Interviewer: The target is a bacterial Pleckstrin homology domain-containing protein from Streptosporangiaceae: MFQVEIRDGMLVLRHEPWTRLLVGRARTSVPLAAIREVRLVPAPLAEARGLRRGLVVSGFLKVGVWTGLDGVKRLICARRAPGVRIILHRRITGIDELVLSVGDAERLRARIAGVSA

The starting design is an 88-residue minibinder: GKEELKAILKKFVASKGMTYEGDHGYQTVIVPDEEDEEDEDATKEVEVFFGSAKDKNGKTRAFMIAENKVYPMNEADSKDMVKALKAD

This is the structural model for those sequences.
């Protein structure tokens, strides 16, 4: 669904072409300094809550940008795989959270924490 | 409609020497509307069709068709998408 890089003080998501229509962008770039917290989540699909925008395949896939009843804006690229919930500074990034299935969530969290420290 | 988007995919995969395999889904999705500069939260409705095809080596690829464009999925996403839609 996307490729992830950490470079030049940025967390960069390169969205696969088929997902770009659903998330409304080709890339998501956030400064590491704009990351408040990274949580490991075993089921990112369960963390994806709010008014559904984009694609939902029940129990398998969620891709889009959703706004919860609490006003929380989440960019979601989630499947049946573990991942991360990344809490952001909304004013800097325009997004409150990233909810992502990733292949090595512990490594990603460690890379973000290591650079942010 | 569905049949129009399916016809687009069938033409595309034939042009690539692939064999059309099967239909996997059709839905209307709500996506961001980047052309509405006055409202950053603006949305539009888009019809999407999902289908698959096999190359001459028997390898399955999935595709999303939307807005008269064909969006191939990479190998990993193709496996996930086909698995997800066949499990229903």
């Amino acid at each position: 669904m996307f490729q992830v890089e950490i470079r030049d003080g940025m967390l960069v998501l390169r969205h696969e072409p088929w997902t770009r229509l659903l998330v409304g962008r080709a890339r998501t770039s956030v400064p590491l300094a704009a990351i408040r917290e990274v949580r490991l989540v075993p089921a990112p699909l369960a963390e994806a809550r709010g008014l559904r925008r984009g694609l939902v395949v029940s129990g398998f896939l969620k891709v889009g940008v959703w706004t919860g009843l609490d006003g929380v804006k989440r960019l979601i690229c989630a499947r049946r795989a573990p991942g991360v919930r990344i809490i952001l500074h909304r004013r800097i990034t325009g997004i409150d959270e990233l909810v992502l299935s990733v292949g090595d969530a512990e490594r990603l969290r460690a890379r973000i924490a290591g650079v942010s420290a | 409609g569905k049949e129009e988007l399916k016809a687009i995919l069938k033409k595309f995969v034939a042009s690539k020497g692939m064999t059309y395999e099967g239909d996997h889904g059709y839905q209307t999705v709500i996506v961001p509307d980047e052309e509405d500069e006055e409202d950053e939260d603006a949305t539009k409705e888009v019809e999407v069709f999902f289908g698959s095809a096999k190359d001459k080596n028997g390898k399955t690829r999935a595709f999303m068709i939307a807005e008269n464009k064909v969006y191939p999925m990479n190998e990993a996403d193709s496996k996930d998408m086909v698995k997800a839609l066949k499990a229903d």

Where do they meet?

Designer: Every structure and binding verdict here comes from computation, not experiment. The binder's first strand runs along target R53, G54 and L55, then passes target L21, L22 and G24. Its second helix covers target V57, F60 and L61, and several binder side chains surround W18, on a target helix.

Interviewer: The first design combines E67W, N74I and A84M. In the binder's loops, E67 grazes target L21 and N74 hydrogen-bonds to target E16, while helical A84 touches target F60. Is binding stronger than at the start?

Designer: No, predicted binding weakens greatly. W67 rests against target L21 and M84 against V57 and F60, but I74 cannot make the hydrogen bond. That loss or the added bulk could be responsible.

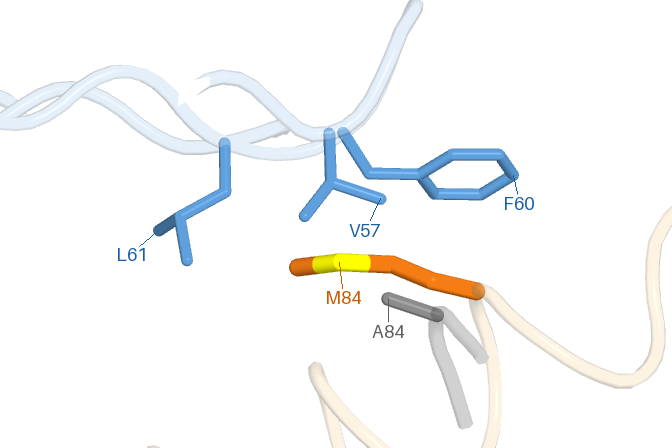
A84M near target V57, F60 and L61, with the old side chain gray, the new one orange and target residues blue. In every panel, a dashed line is a polar contact in that particular model; only those that persist from model to model count as bonds in the text.

Interviewer: Next come Q27N, F50I and D88Q. Strand residues Q27 and F50 touch target L55, and terminal D88 has no steady partner. Improvement or liability?

Designer: A predicted improvement, and this becomes the current lead. N27 leaves target L55, I50 keeps it, and Q88 touches target V57 and hydrogen-bonds to the S58 backbone. That may secure the binder's tail, though no single replacement can take the credit.

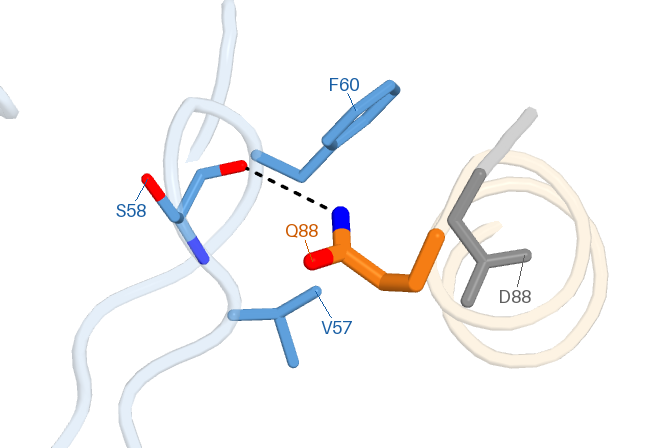
D88Q beside target V57, S58 and F60.

Interviewer: A87, in the binder's second helix, touches target F60. How does A87G rank against the current lead?

Designer: The lead is predicted to bind more strongly. G87 loses F60, and binder L85 and Q88 lose their contacts too. Glycine removes a nonpolar methyl group and probably loosens the helix end.

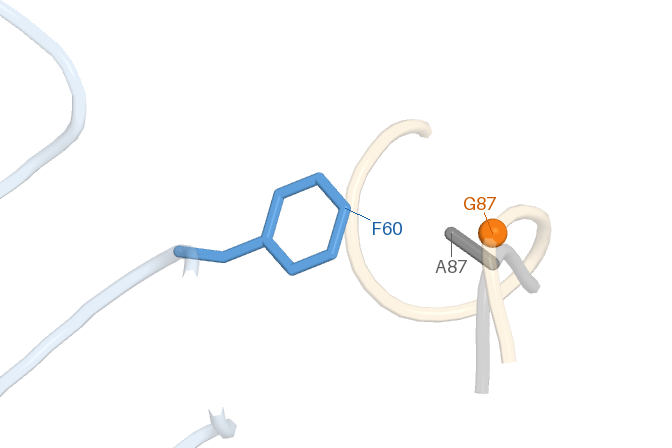
A87G beside target F60.

Interviewer: I30, in the first strand, lies against target R53 and shares a backbone hydrogen bond with target G54. Would I30T hurt?

Designer: No real effect is expected, so the lead stays. T30 keeps both interactions, plausibly because threonine is also beta-branched and comfortable in a strand.

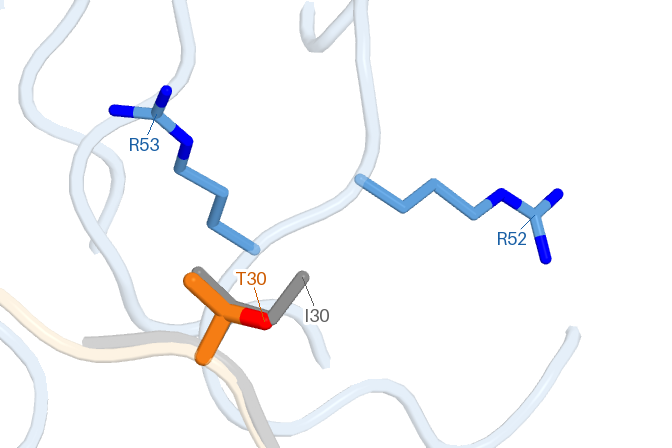
I30T near target R52 and R53.

Interviewer: Its neighbour V31 sits against target L21 and L22. Does V31I strengthen binding?

Designer: No, modelled binding weakens. I31 still touches both leucines, while distant binder Q88 loses its contacts. The spot may have little room for an extra carbon, but the local contacts don't show why.

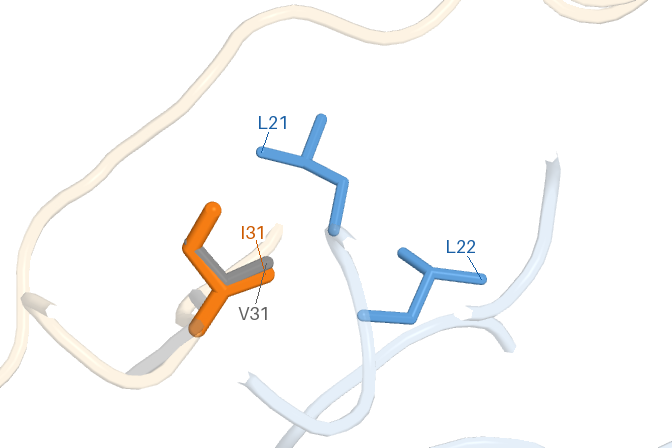
V31I with target L21 and L22.

Interviewer: Now I50M, Y71A and D77P. Strand residues I50 and Y71 touch target L55 and W18, respectively. Helical D77 hydrogen-bonds to target W18 and the M1 backbone. Help or liability?

Designer: A severe predicted liability, and the binder cannot be placed reliably. Alanine removes an aromatic neighbour of W18, and proline lacks aspartate's hydrogen-bonding side chain and can distort a helix. Either may contribute, as may M50.

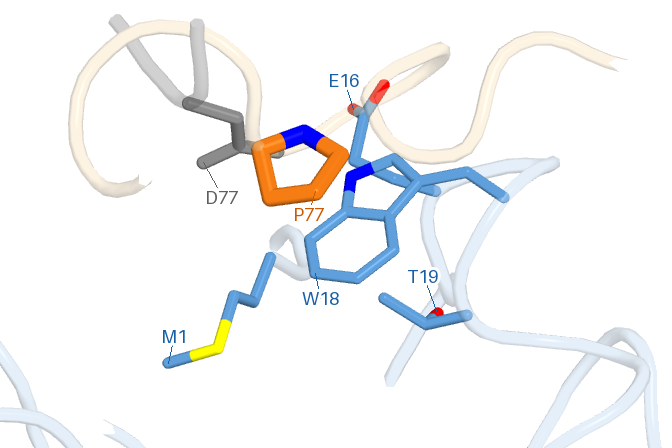
D77P laid onto the earlier design's pose, with target M1, E16, W18 and T19.

Interviewer: Binder loop residue E34 touches target G24 and hydrogen-bonds to the R25 backbone. Which ranks higher, E34R or the current lead?

Designer: They look equivalent in the predictions, so E34 stays. R34 hydrogen-bonds to the target G24 backbone but brings positive charge near target R25. This loop position seems to accept either charge.

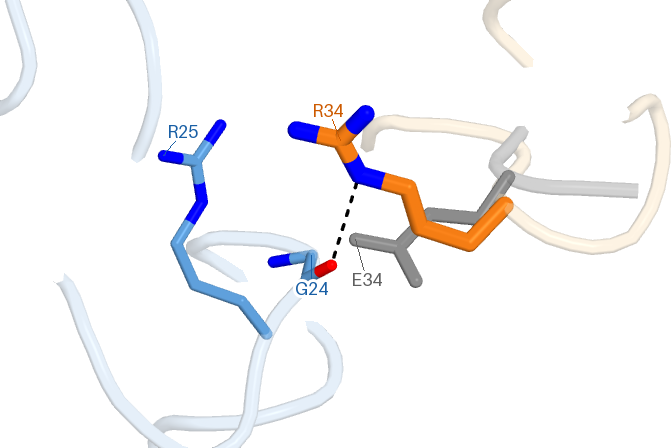
E34R beside target G24 and R25.

Interviewer: Would A84T hurt, replacing the helical alanine that faces target F60?

Designer: Yes, it's predicted to hurt. T84 touches target V57 as well as F60, but binder M81 loses target W18 and L61. A larger, branched residue may disturb how the helix settles.

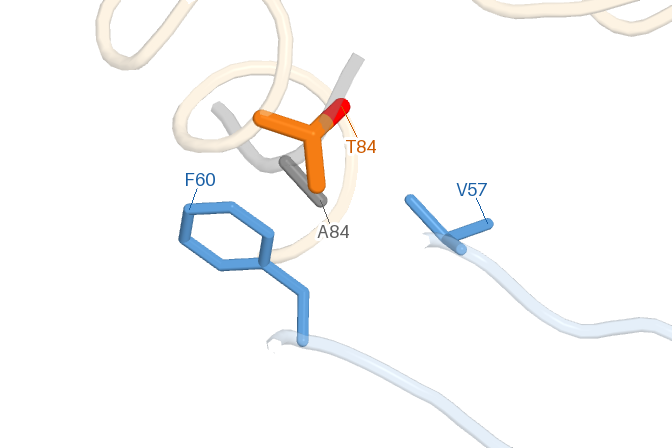
A84T with target V57 and F60.

Interviewer: Next along that helix, L85 touches target V57. Does L85N give stronger binding?

Designer: No, computed binding weakens. N85 has no lasting contact, and binder M81 again loses its partners, despite new contacts elsewhere. A polar amide is probably a poor match for valine.

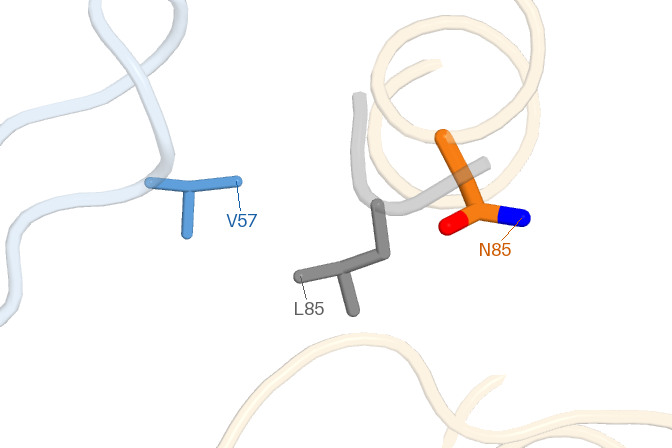
L85N near target V57.

Interviewer: Consider I30F, E40V and I50P. Strand residues I30 and I50 touch target R53 and L55, respectively, and loop residue E40 grazes target K73. Gain or liability?

Designer: A liability, by prediction. F30 keeps the backbone bond to target G54 but loses R53, and neither V40 nor P50 holds a contact. Proline may disrupt the second strand, though its effect isn't isolated.

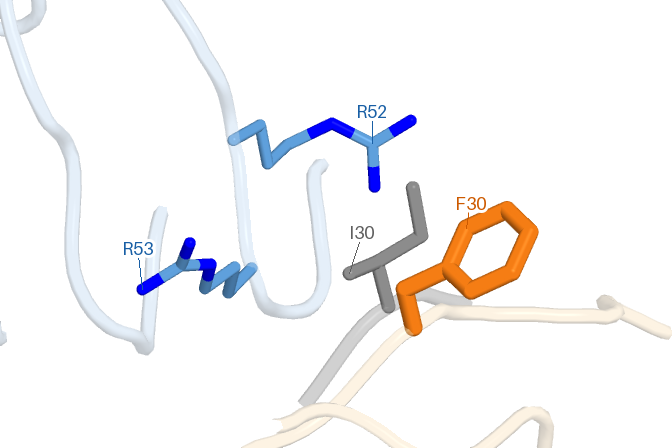
I30F near target R52 and R53.

Interviewer: How does the design with P32G, T43E and E67N rank? First-strand P32 rests on target V23 and G24, second-strand T43 brushes target R53, and loop residue E67 brushes target L21.

Designer: The current lead is expected to bind more strongly. G32 and E43 make no stable contact, N67 remains marginal, and the binder shifts, losing the salt bridge from its D41 to target K73. Losing proline's rigid ring is one possible cause.

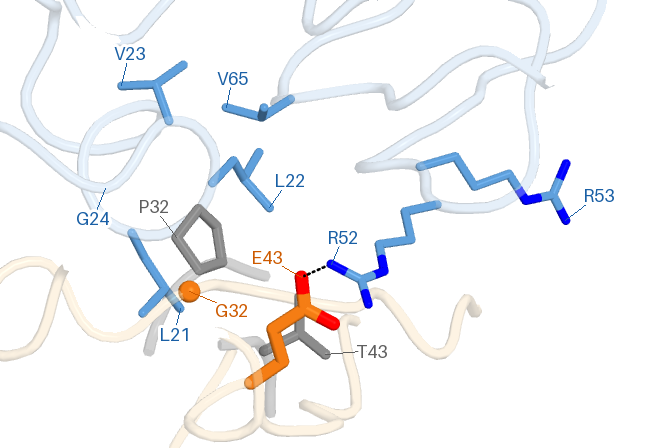
P32G and T43E with target residues including V23, G24 and R53.

Interviewer: Back to binder V31, against target L21 and L22. Would V31E hurt?

Designer: Yes, it's expected to. E31 keeps only L21, and binder P32 and E34 come away from target G24. A carboxylate probably sits badly against the leucines and unsettles the adjoining stretch.

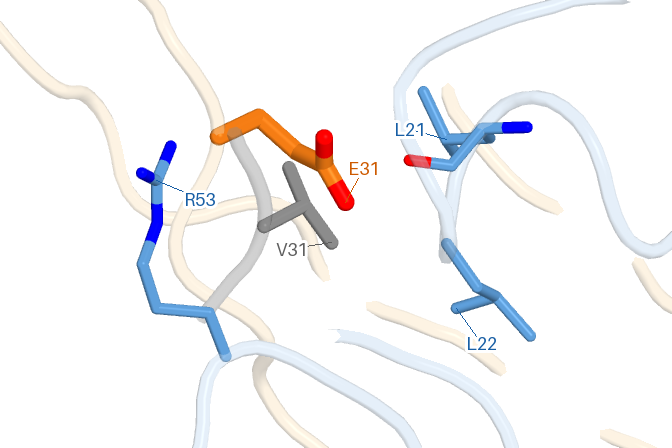
V31E with target L21, L22 and R53.

Interviewer: M81, in the second helix, spans target W18 and L61. Does M81E strengthen binding?

Designer: No, predicted binding falls sharply. E81 touches target V57 instead, binder D77 loses its hydrogen bond to W18, and binder A87 leaves target F60. The likely problem is a charge in a hydrophobic patch, where it cannot easily stay hydrated.

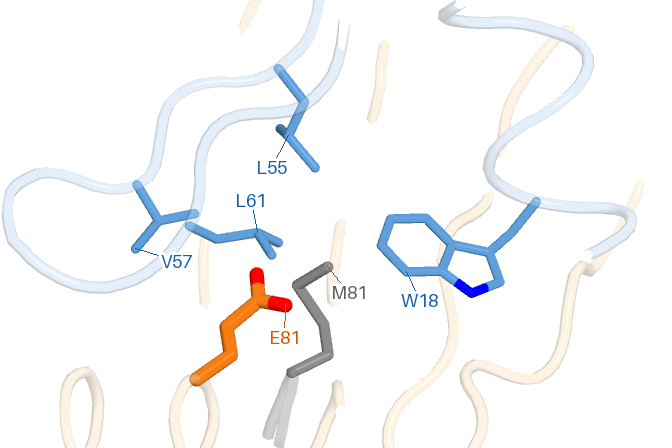
M81E among target W18, L55, V57 and L61.

Interviewer: E34Y replaces the loop glutamate that meets target G24 and the R25 backbone. Improvement or liability?

Designer: It improves predicted binding and joins the current lead. Y34 keeps G24 and hydrogen-bonds to R25, while binder A84 gains target V57. The ring may cover this target loop better, although the contacts change little.

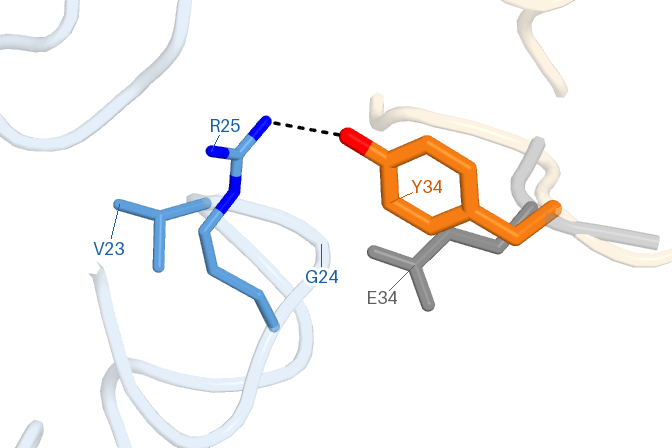
E34Y beside target V23, G24 and R25.

Interviewer: Now K44N and A66R in the binder's strands, with E67P in a loop. All three original residues only skim target L21. Which design ranks higher?

Designer: The current lead, by a wide predicted margin. The variant has no dependable binding arrangement, so contacts can't explain it. A bulky arginine or restrictive proline might disturb the binder's sheet and its turn.

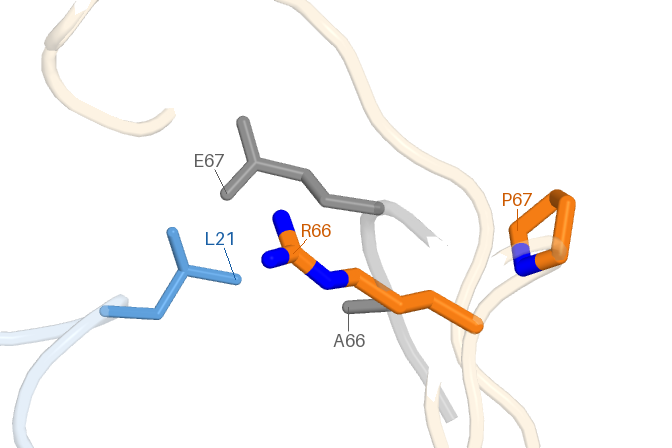
A66R and E67P near target L21.

Interviewer: G25, in the binder's first strand, has no regular target partner. Would G25L hurt?

Designer: No, it's predicted to help, and it is carried forward. L25 reaches target V57 as binder Q88 leaves it, and binder E67 settles against target L21. Leucine probably adds hydrophobic cover, and may also steady the strand.

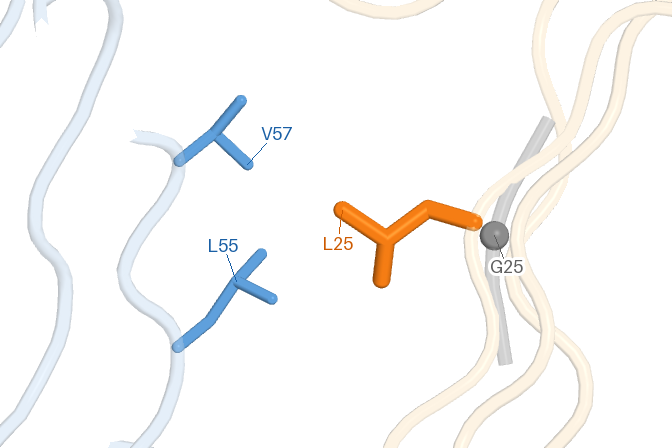
G25L with target L55 and V57.

Interviewer: Helical D77 hydrogen-bonds to target M1 and W18, and sits near the like charge of target E16. Does D77Q bind more strongly?

Designer: No, modelled binding weakens. Q77 hydrogen-bonds to E16 but gives up M1 and W18, and binder N74 loses its own bond to E16. Aspartate's interactions apparently outweigh any repulsion.

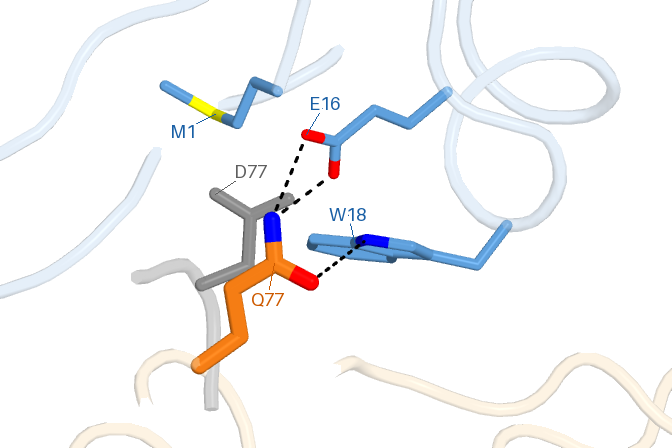
D77Q among target M1, E16 and W18.

Interviewer: In the current lead, loop residue Y34 lies against target G24 and R25. Is Y34P a benefit or a liability?

Designer: Neither; it's predicted to be neutral, and Y34 stays. P34 has no persistent contact, which suggests that tyrosine's contacts are dispensable in this design.

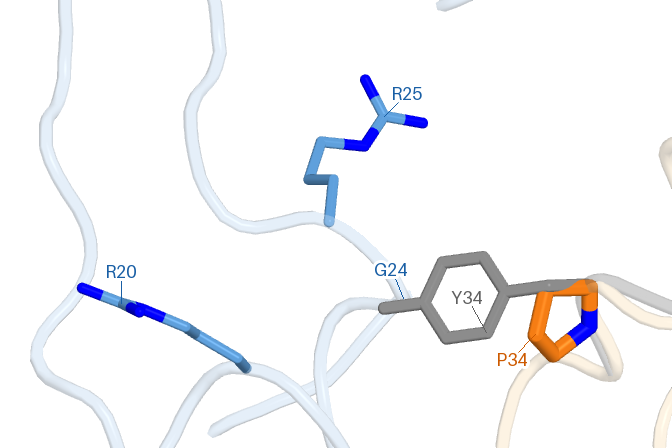
Y34P near target R20, G24 and R25.

Interviewer: Rank I30T, Y34E and D41E together against the current lead. Strand residue I30 meets target R53 and G54. In the loop, Y34 touches target G24 and R25, and D41 forms a salt bridge with target K73.

Designer: Predicted binding looks equivalent, so the lead stays. T30 and E41 preserve the old interactions, and E34 touches G24 and hydrogen-bonds to the R25 backbone. The contacts don't explain why tyrosine's earlier advantage fails to show here.

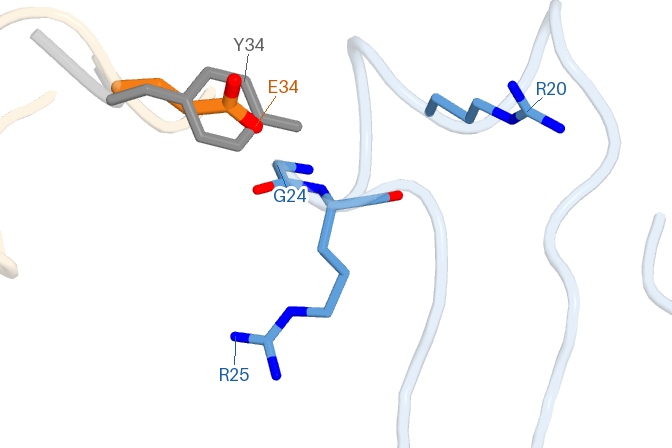
Y34E near target R20, G24 and R25.

Interviewer: Which design is best overall?

Designer: The one carrying G25L, Q27N, E34Y, F50I and D88Q. It has a confidently modelled interface and is predicted to bind far better than the start: GKEELKAILKKFVASKGMTYEGDHLYNTVIVPDYEDEEDEDATKEVEVFIGSAKDKNGKTRAFMIAENKVYPMNEADSKDMVKALKAQ

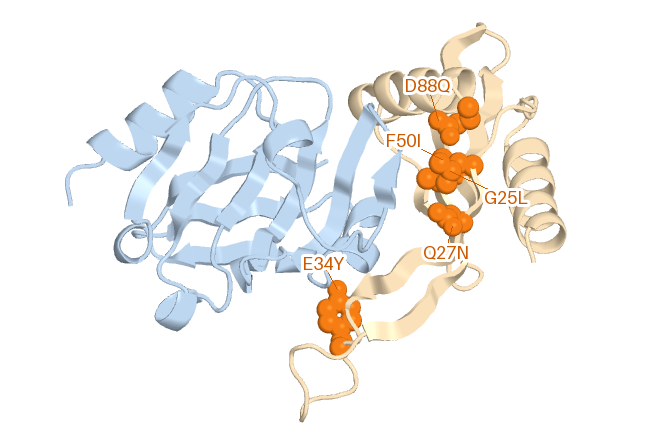
The whole final complex, with the target pale blue, the binder pale orange and side chains that differ from the start as orange spheres.

Interviewer: What does this target want from a binder?

Designer: The predictions favor nonpolar cover over target W18, V57, F60 and L61. On the binder, that means methionine at 81, leucines at 25 and 85, and small alanines at 84 and 87, with M64, Y71 and M73 also around W18. Along the first strand, they favor valine at 31 against target L21 and L22, and isoleucine or threonine at 30, whose backbone pairs with the target's. Binder P32 and I50 also make contact, though the evidence for them comes from combined replacements.

Among polar residues, the predictions favor aspartate at 77, bonding to target M1 and W18. The best design also pairs binder N74, D41 and D80 with target E16, K73 and R79, respectively. Binder position 34 is tolerant, with tyrosine ahead in only one setting.

They disfavor glutamate at 31 or 81, extra bulk at 31 or 84, asparagine at 85 and glycine at 87. Designs that put a new proline into a strand or helix also rank lower, though always alongside other replacements.